The target was the ribonuclease P protein component from Verrucomicrobiota.

Target sequence: MRLTRKRRMRQWGEFQIVRNGGKSAAGKYLVLGKLEGEMALDRRFGLITSKKAGKAVTRNLLRRRFREIIRKHGDNLHQNVMLVTIARWRASQATFQQLEADWIKTAKRLKIWHEQPIDPS

Starting nanobody, numbered sequentially like the target: QVQLQESGGGLVQAGGSLRLSCVASGRTSGLNRMVWFRQAPGKERKFVAAIRDKRKLYAESVKGRFTISRDNAKNTVHLQMNSLKPEDTAVYYCHSIDSRTYREYWGKGTQVTVSS

Co-folded model of the target and the binder:
Amino acid sequence: MRLTRKRRMRQWGEFQIVRNGGKSAAGKYLVLGKLEGEMALDRRFGLITSKKAGKAVTRNLLRRRFREIIRKHGDNLHQNVMLVTIARWRASQATFQQLEADWIKTAKRLKIWHEQPIDPS
Amino acid sequence: QVQLQESGGGLVQAGGSLRLSCVASGRTSGLNRMVWFRQAPGKERKFVAAIRDKRKLYAESVKGRFTISRDNAKNTVHLQMNSLKPEDTAVYYCHSIDSRTYREYWGKGTQVTVSS
């Protein structure tokens, strides 16, 4: 999946709509929040890294890792889903493979995972 | 170049009703999802209701009491607020994000005050 600017959630109002109108599930290292269906504008991705996840360098590394996970697996999600990935404080202690596995497992619990990717182009 | 203007706020007794309106003007074709937020004094803005096409979404605290609707011919979104409570007291804001540019637009808000 290409993670273009169109696919990146940036606006406070978007995060609030997912938080208050959507559903969430917690993994070991992260929380996923979703809003899906016609209310979602597009397949869009937001990231939240709290100060509890570490200093700025650590949080930037976590953002890069989550963007890579989204690039690898974003096409396995249902269409028309807004998904927020929230790093828990343990996220800085995880390997990339642990974050990736936790992200996929949590997406499956939210029932937004397609085993066959939706063709991006 | 989008403007959102709320109206219909005011003072009302608990148990009463108000109808808010939000008129969109300018380049409105990308405003597919229209949203109401509210902000009580000293608190963060909170989601109230959203409408896109035929789908509606409500915060749990307002389900069954508030109804969102849209008149596309007038570029107007309404929020019918019934069974009002003092905790509904807030400035109510109209919100949208342009579906092509992802620019965020807010109205200036309308005050709703519910007295006990």

All structures and binding effects reported here, however plausible, were computed rather than measured.

Variant 1 carried asparagine in place of Arg33 (CDR1) and tryptophan in place of Tyr102 (CDR3). Its predicted annotation was strongly affinity-reducing relative to the starting design, the initial reference. Arg33 had packed against target Met39 and Leu41 and hydrogen-bonded to the Met39 backbone, while Tyr102 had rested on target Lys6 and Arg44. The variant could not be placed reliably on the target, so neither edit could be singled out.

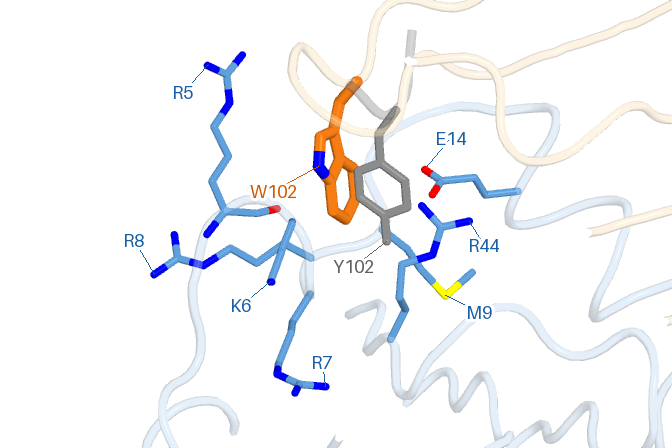
Tryptophan (orange) in place of Tyr102 (gray), with target residues including Lys6, Glu14 and Arg44 in blue. These views use one predicted model apiece and draw its polar contacts as dashes; a bond that most other predictions lack is treated as absent in the text.

Variant 2 had valine in place of Arg55 (CDR2) and proline in place of Arg103 (CDR3). Against the target, this form was predicted to perform better than the reference. Valine gave up a salt bridge to target Glu38 but packed against both Glu38 and Met39. Pro103 grazed target Gln11, where arginine had made no stable contact, and the neighboring Tyr102 gained a backbone hydrogen bond to Gln11. Added nonpolar packing or a stiffer CDR3 could have been responsible. Both edits entered the reference.

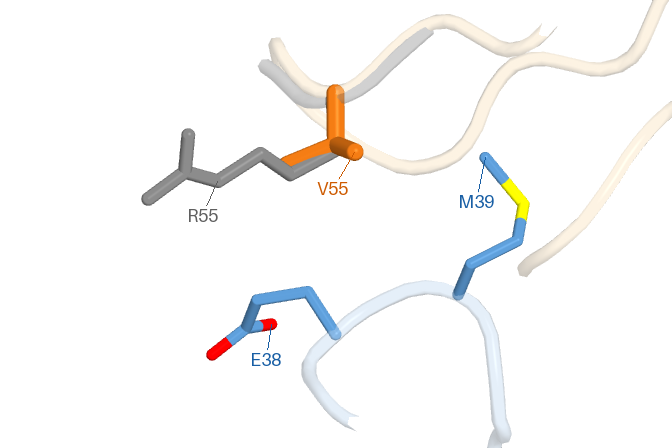
Valine in place of Arg55, with target Glu38 and Met39.

Variant 3 modeled valine in place of Leu57 (CDR2) and glutamine in place of Arg100 (CDR3), which appeared to impair binding severely. The shorter valine kept target Met39 but no longer reached Gly21, and the backbone bond from binder Tyr102 to target Gln11 disappeared. Position 100 made no lasting contact with either side chain, although an indirect effect on its loop remained possible. The pair was discarded.

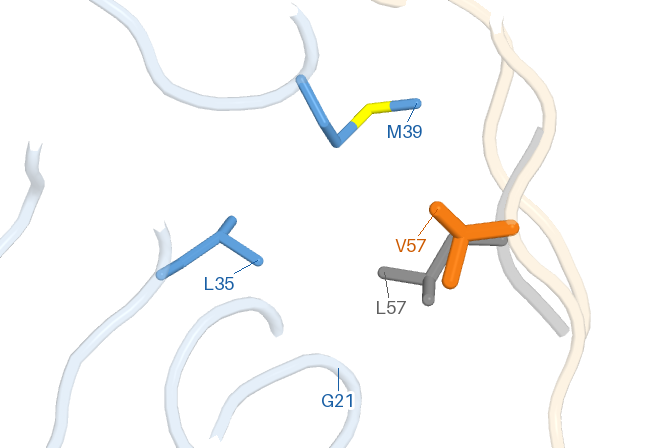
Valine in place of Leu57, with target Gly21, Leu35 and Met39.

Variant 4 concerned proline in place of Tyr102. This edit was predicted to hurt binding and was not kept. Tyrosine had packed against target Lys6 and Arg44, hydrogen-bonded to Asp42 and made the backbone bond to Gln11. Proline, which has neither an aromatic ring nor a backbone NH, retained none of these contacts. Their loss probably outweighed new packing elsewhere, such as that of binder Leu57 on target Leu35.

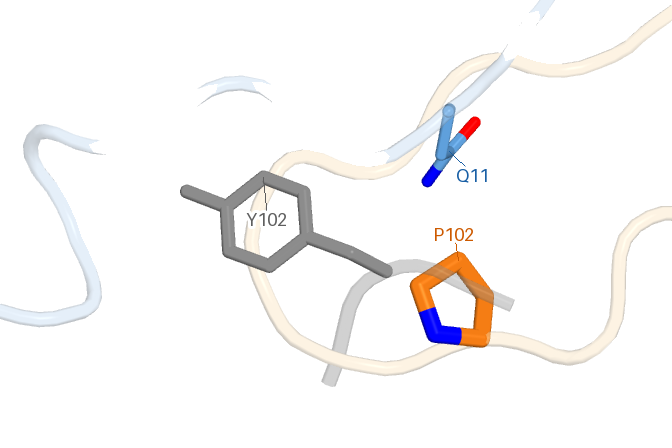
Proline in place of Tyr102 near target Gln11, with the old binder laid onto the new pose.

For variant 5, with glutamine in place of Arg33 and phenylalanine in place of Pro103, the computed annotation was strongly affinity-reducing. Glutamine still lay against target Met39 and Leu41 but lost arginine's contact with Ile17 and its bond to the Met39 backbone. Phenylalanine, like proline, only brushed target Gln11. Either the lost contacts or the removal of proline's backbone constraint might have mattered, and the reference was unchanged.

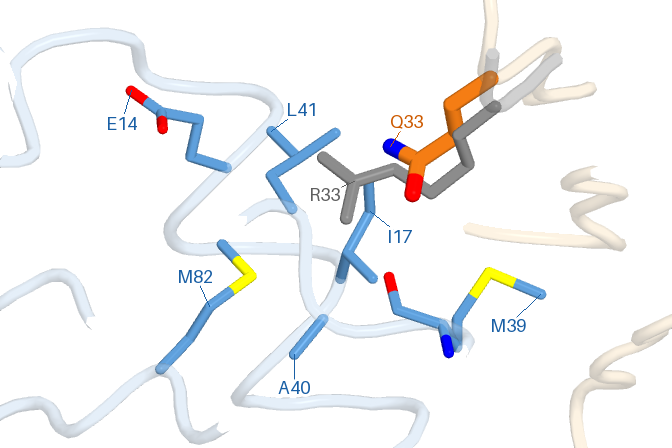
Glutamine in place of Arg33, with target residues including Ile17, Met39 and Leu41.

Variant 6, the form with leucine in place of Val55 and histidine in place of Glu104 (CDR3), performed far worse than the reference in the prediction. Val55 had packed against target Glu38 and Met39, while Glu104 had lain against target Gln11 and accepted a hydrogen bond from the Gly13 backbone. No dependable pose emerged to show what the new side chains did, and both edits were dropped.

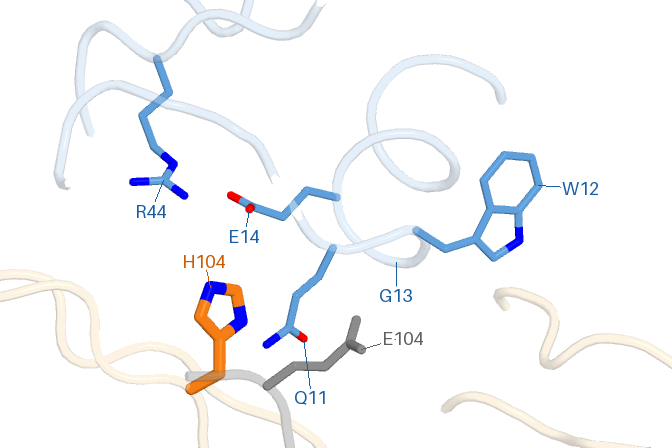
Histidine in place of Glu104, with target residues including Gln11, Trp12 and Gly13.

Modeled in variant 7 were lysine in place of Asp53 (CDR2) and valine in place of Ile97 (CDR3), and they appeared to enhance binding. Aspartate had sat close to the like-charged target Glu38, whereas lysine formed a salt bridge with it. Valine preserved the packing against target Glu14. Binder Arg33 and Arg52 also gained salt bridges, to target Glu14 and Glu38 respectively. Turning repulsion into attraction was a plausible explanation, although neither edit was tested alone. Both were carried forward.

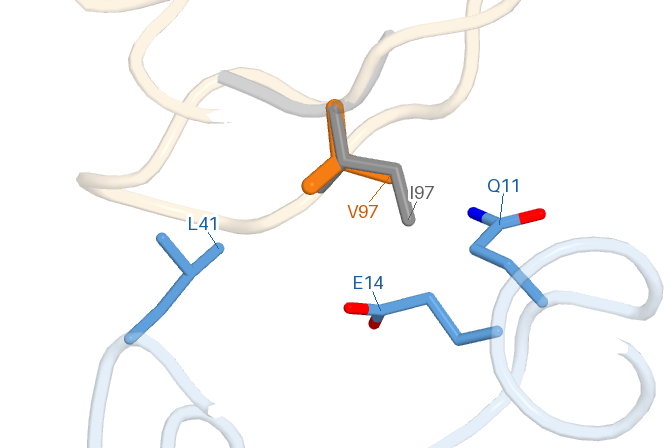
Valine in place of Ile97, with target Gln11, Glu14 and Leu41.

Variant 8 introduced glutamine in place of Arg33 and isoleucine in place of Leu57. Predicted binding was essentially unchanged, and the reference was retained. Glutamine lost the salt bridge to target Glu14 but kept the Met39 and Leu41 packing and, this time, the Met39 backbone bond. Isoleucine still spanned target Gly21 and Met39. Binder Arg52 exchanged its salt bridge to target Glu38 for a bond to the Ala40 backbone. A positive charge at position 33 thus seemed dispensable in this setting.

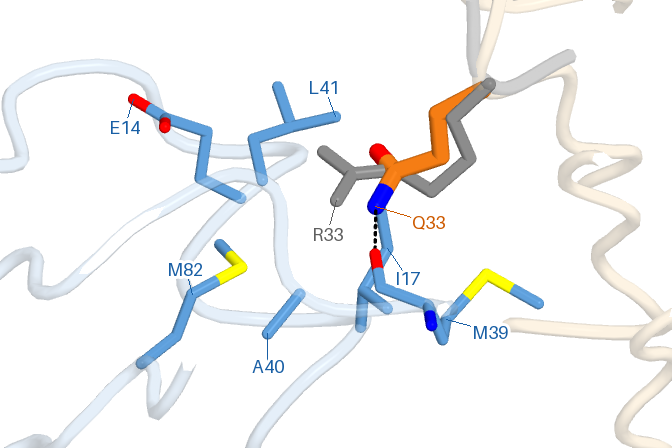
Glutamine in place of Arg33, with target residues including Glu14, Met39 and Leu41.

The predicted annotation for variant 9, lysine in place of Asn32 (CDR1), was affinity-enhancing. Both side chains made only marginal contact with target Leu41, and binder Arg52 lost a hydrogen bond to the target Glu38 backbone, so the contacts did not explain the gain. Longer-range attraction to the target's acidic residues was one possibility. This variant became the reference.

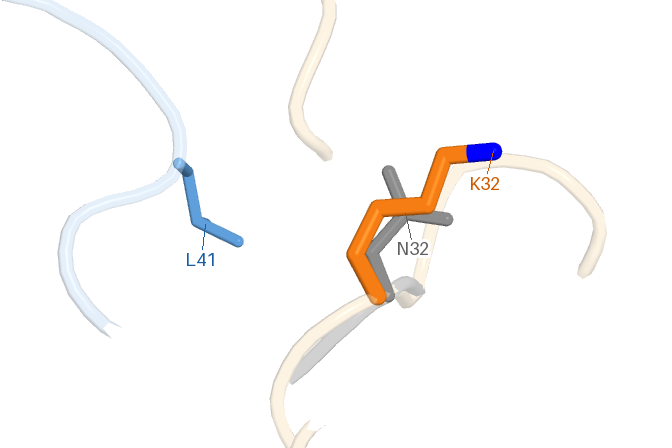
Lysine in place of Asn32, with target Leu41.

Variant 10 had arginine in place of His95 (CDR3). Against the target, it was expected to perform far worse than the reference. Histidine had packed against target Gly13, whereas arginine found no stable partner and the binder shifted. Despite some new contacts, binder Phe47 left target Ile17, Tyr102 left target Arg44, and Glu104 lost its bond to the target Gly13 backbone. A long, charged side chain apparently fitted poorly against this close-lying helix, and the edit was rejected.

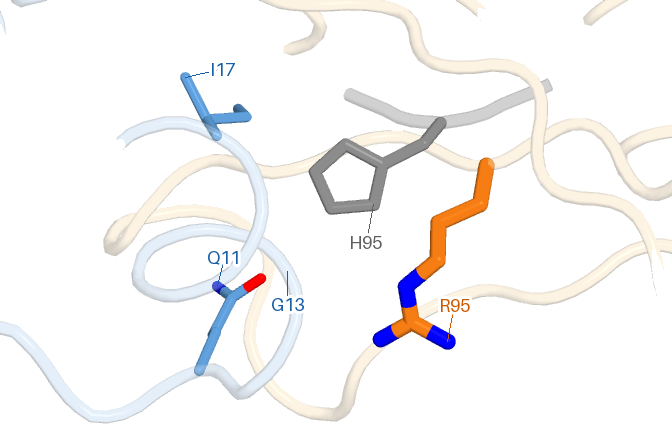
Arginine in place of His95, with target Gln11, Gly13 and Ile17.

Variant 11 modeled asparagine in place of Lys53 and alanine in place of Tyr102, which appeared to weaken binding greatly. Asparagine touched and hydrogen-bonded to target Glu38 but could not form a salt bridge. Alanine lost the packing on target Arg44 and the backbone bond to Gln11, while binder His95 and Trp106 withdrew from target Gly13. Each edit removed a plausibly useful interaction, and neither was kept.

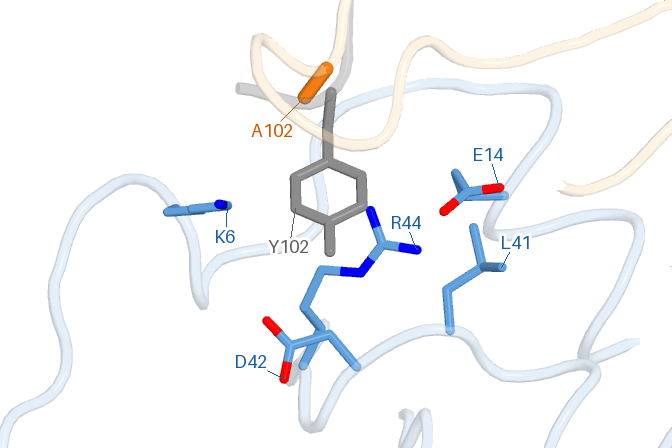
Alanine in place of Tyr102, with target residues including Leu41, Asp42 and Arg44.

Variant 12 brought together lysine in place of Arg33 and isoleucine in place of Val55. The pair was predicted to hurt binding substantially and was set aside. Lysine reproduced arginine's contacts with target Glu14, Met39 and Leu41, losing only Ile17, and isoleucine touched target Glu38 and Met39 as valine had. These small differences did not account for so large an effect, especially as Gln33 had been tolerated without reaching Ile17.

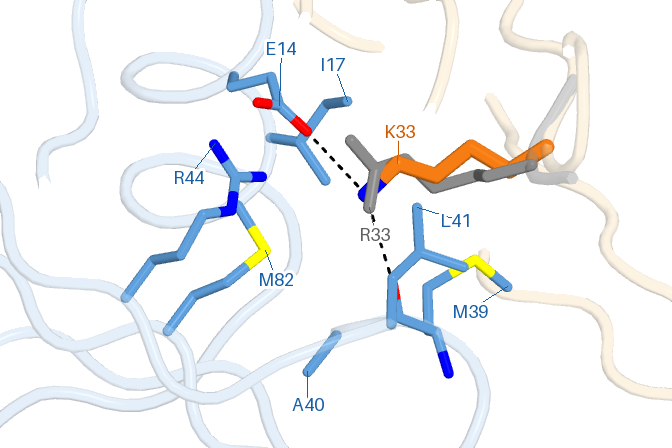
Lysine in place of Arg33, with target residues including Glu14, Ile17, Met39 and Leu41.

For variant 13, glutamine in place of Arg100 and arginine in place of Tyr102, the computed annotation was strongly affinity-reducing. Position 100 lost a faint contact with target Lys6. Arg102 kept the backbone bond to target Gln11 and gained a salt bridge to Asp42, but it packed against the like-charged Arg44. Repulsion there may have contributed, although Gln100 had also featured in the heavy loss of variant 3. The reference stood.

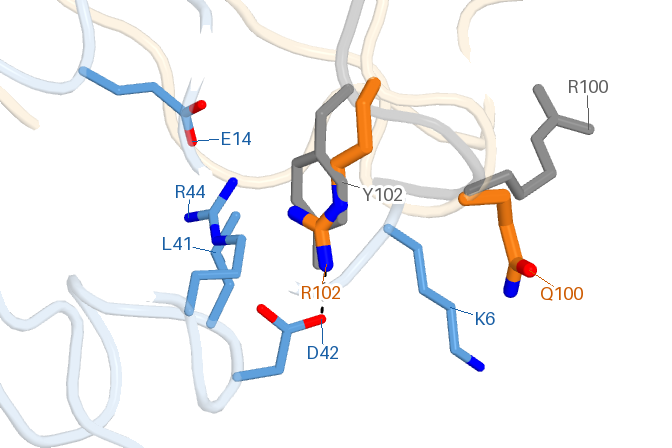
Arginine in place of Tyr102 and glutamine in place of Arg100, with target residues including Lys6, Asp42 and Arg44.

Variant 14, the form with alanine in place of Val97, was predicted to perform far worse than the reference. Valine, like isoleucine before it, had packed against target Glu14, whereas alanine made no persistent contact. A lone methyl group was probably too small to fill this space, and valine was retained.

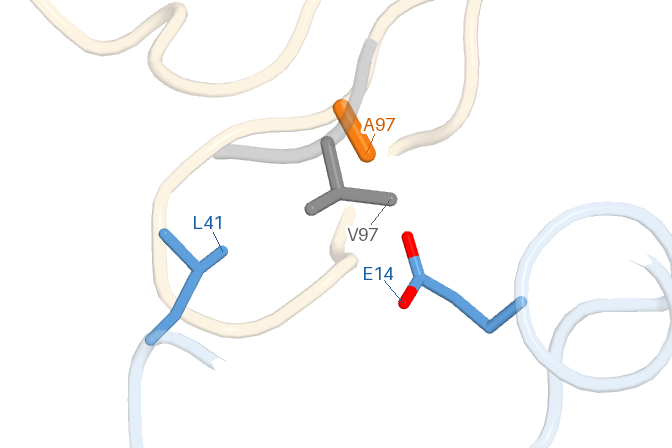
Alanine in place of Val97, with target Glu14 and Leu41.

Modeled in variant 15 were isoleucine in place of Thr101 (CDR3) and serine in place of Glu104, and they appeared to impair binding. Isoleucine lost threonine's glancing contacts with target Lys6 and Arg10. Serine still touched target Gln11 but made no bond to the Gly13 backbone, and binder His95 and Trp106 also left Gly13. Looser contact with this helix was a likely cause, and the pair was not adopted.

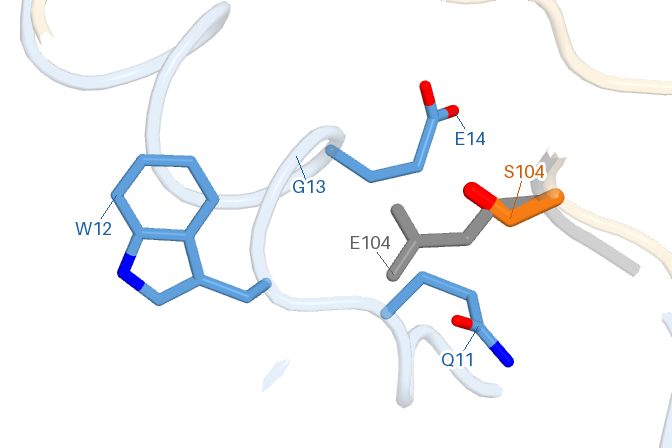
Serine in place of Glu104, with target Gln11, Trp12, Gly13 and Glu14.

Variant 16 concerned tyrosine in place of Arg52 (CDR2) and glutamine in place of Glu104. Together they were predicted to hurt binding severely. Tyrosine preserved the packing on target Glu38, Met39 and Leu41 without the Glu38 salt bridge. Glutamine hydrogen-bonded to target Gln11 instead of the Gly13 backbone. Binder Tyr102 lost its own bond to Gln11, and Trp106 its contact with Gly13. A carboxylate may suit the exposed backbone NH near a helix start better than an amide, but the edits were not separated. Neither was kept.

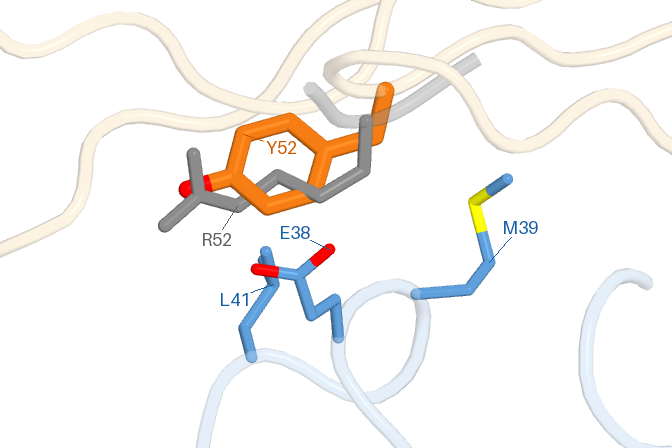
Tyrosine in place of Arg52, with target Glu38, Met39 and Leu41.

The predicted annotation for variant 17, valine in place of Arg52 and tyrosine in place of Thr101, was affinity-neutral. Valine also gave up the salt bridge while packing against target Glu38, Met39 and Leu41. Tyr101 made no stable contact, binder Tyr102 gained target Lys6, and binder Val55 lost target Met39. The Arg52 salt bridge therefore seemed dispensable, perhaps because Lys53 remained available to Glu38. The reference was unchanged.

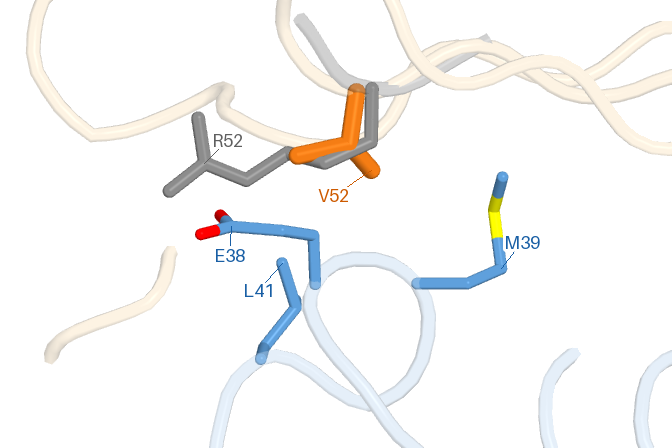
Valine in place of Arg52, with target Glu38, Met39 and Leu41.

The best design was variant 9, which combined Lys32, Lys53, Val55, Val97 and Pro103. It was predicted to bind far better than the starting nanobody, with a confidently modeled interface.

Final sequence: QVQLQESGGGLVQAGGSLRLSCVASGRTSGLKRMVWFRQAPGKERKFVAAIRKKVKLYAESVKGRFTISRDNAKNTVHLQMNSLKPEDTAVYYCHSVDSRTYPEYWGKGTQVTVSS

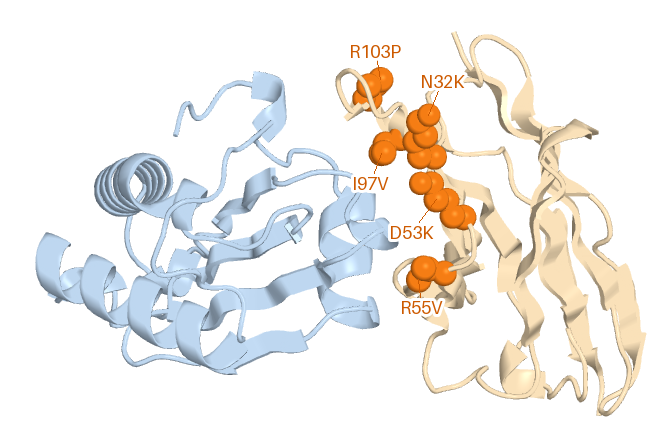
The final complex, with the target in pale blue, the binder in pale orange and side chains differing from the start as orange spheres.

Overall, the predictions favored close packing on the target helix running from Trp12 to Gly21. Binder Val35, Phe37, Arg45, Phe47 and Trp106 covered much of it and were never varied. Single edits supported histidine over arginine at binder position 95, against target Gly13, and valine over alanine at 97, against target Glu14. Binder Glu104 bonded to the target Gly13 backbone, and every replacement fared worse, though always alongside another edit.

Around target Glu38, Met39 and Leu41, the predictions favored nonpolar packing with a positive charge nearby. In the binder, this meant Ala50, a compact valine at 55, leucine or isoleucine at 57, and lysine rather than aspartate at 53, with a further unexplained benefit from Lys32. Arg33 and Arg52 packed here too, and each could be replaced in one pairing without net cost. Beside target Gln11 and Arg44, tyrosine was preferred at binder position 102, followed by proline at 103.

The changes to avoid, according to the predictions, were arginine at binder position 95, alanine at 97 and proline at 102. Evidence from paired edits also argued, less firmly, against other replacements of Tyr102, larger residues at 55, valine at 57, glutamine at 100 and an acidic side chain facing target Glu38.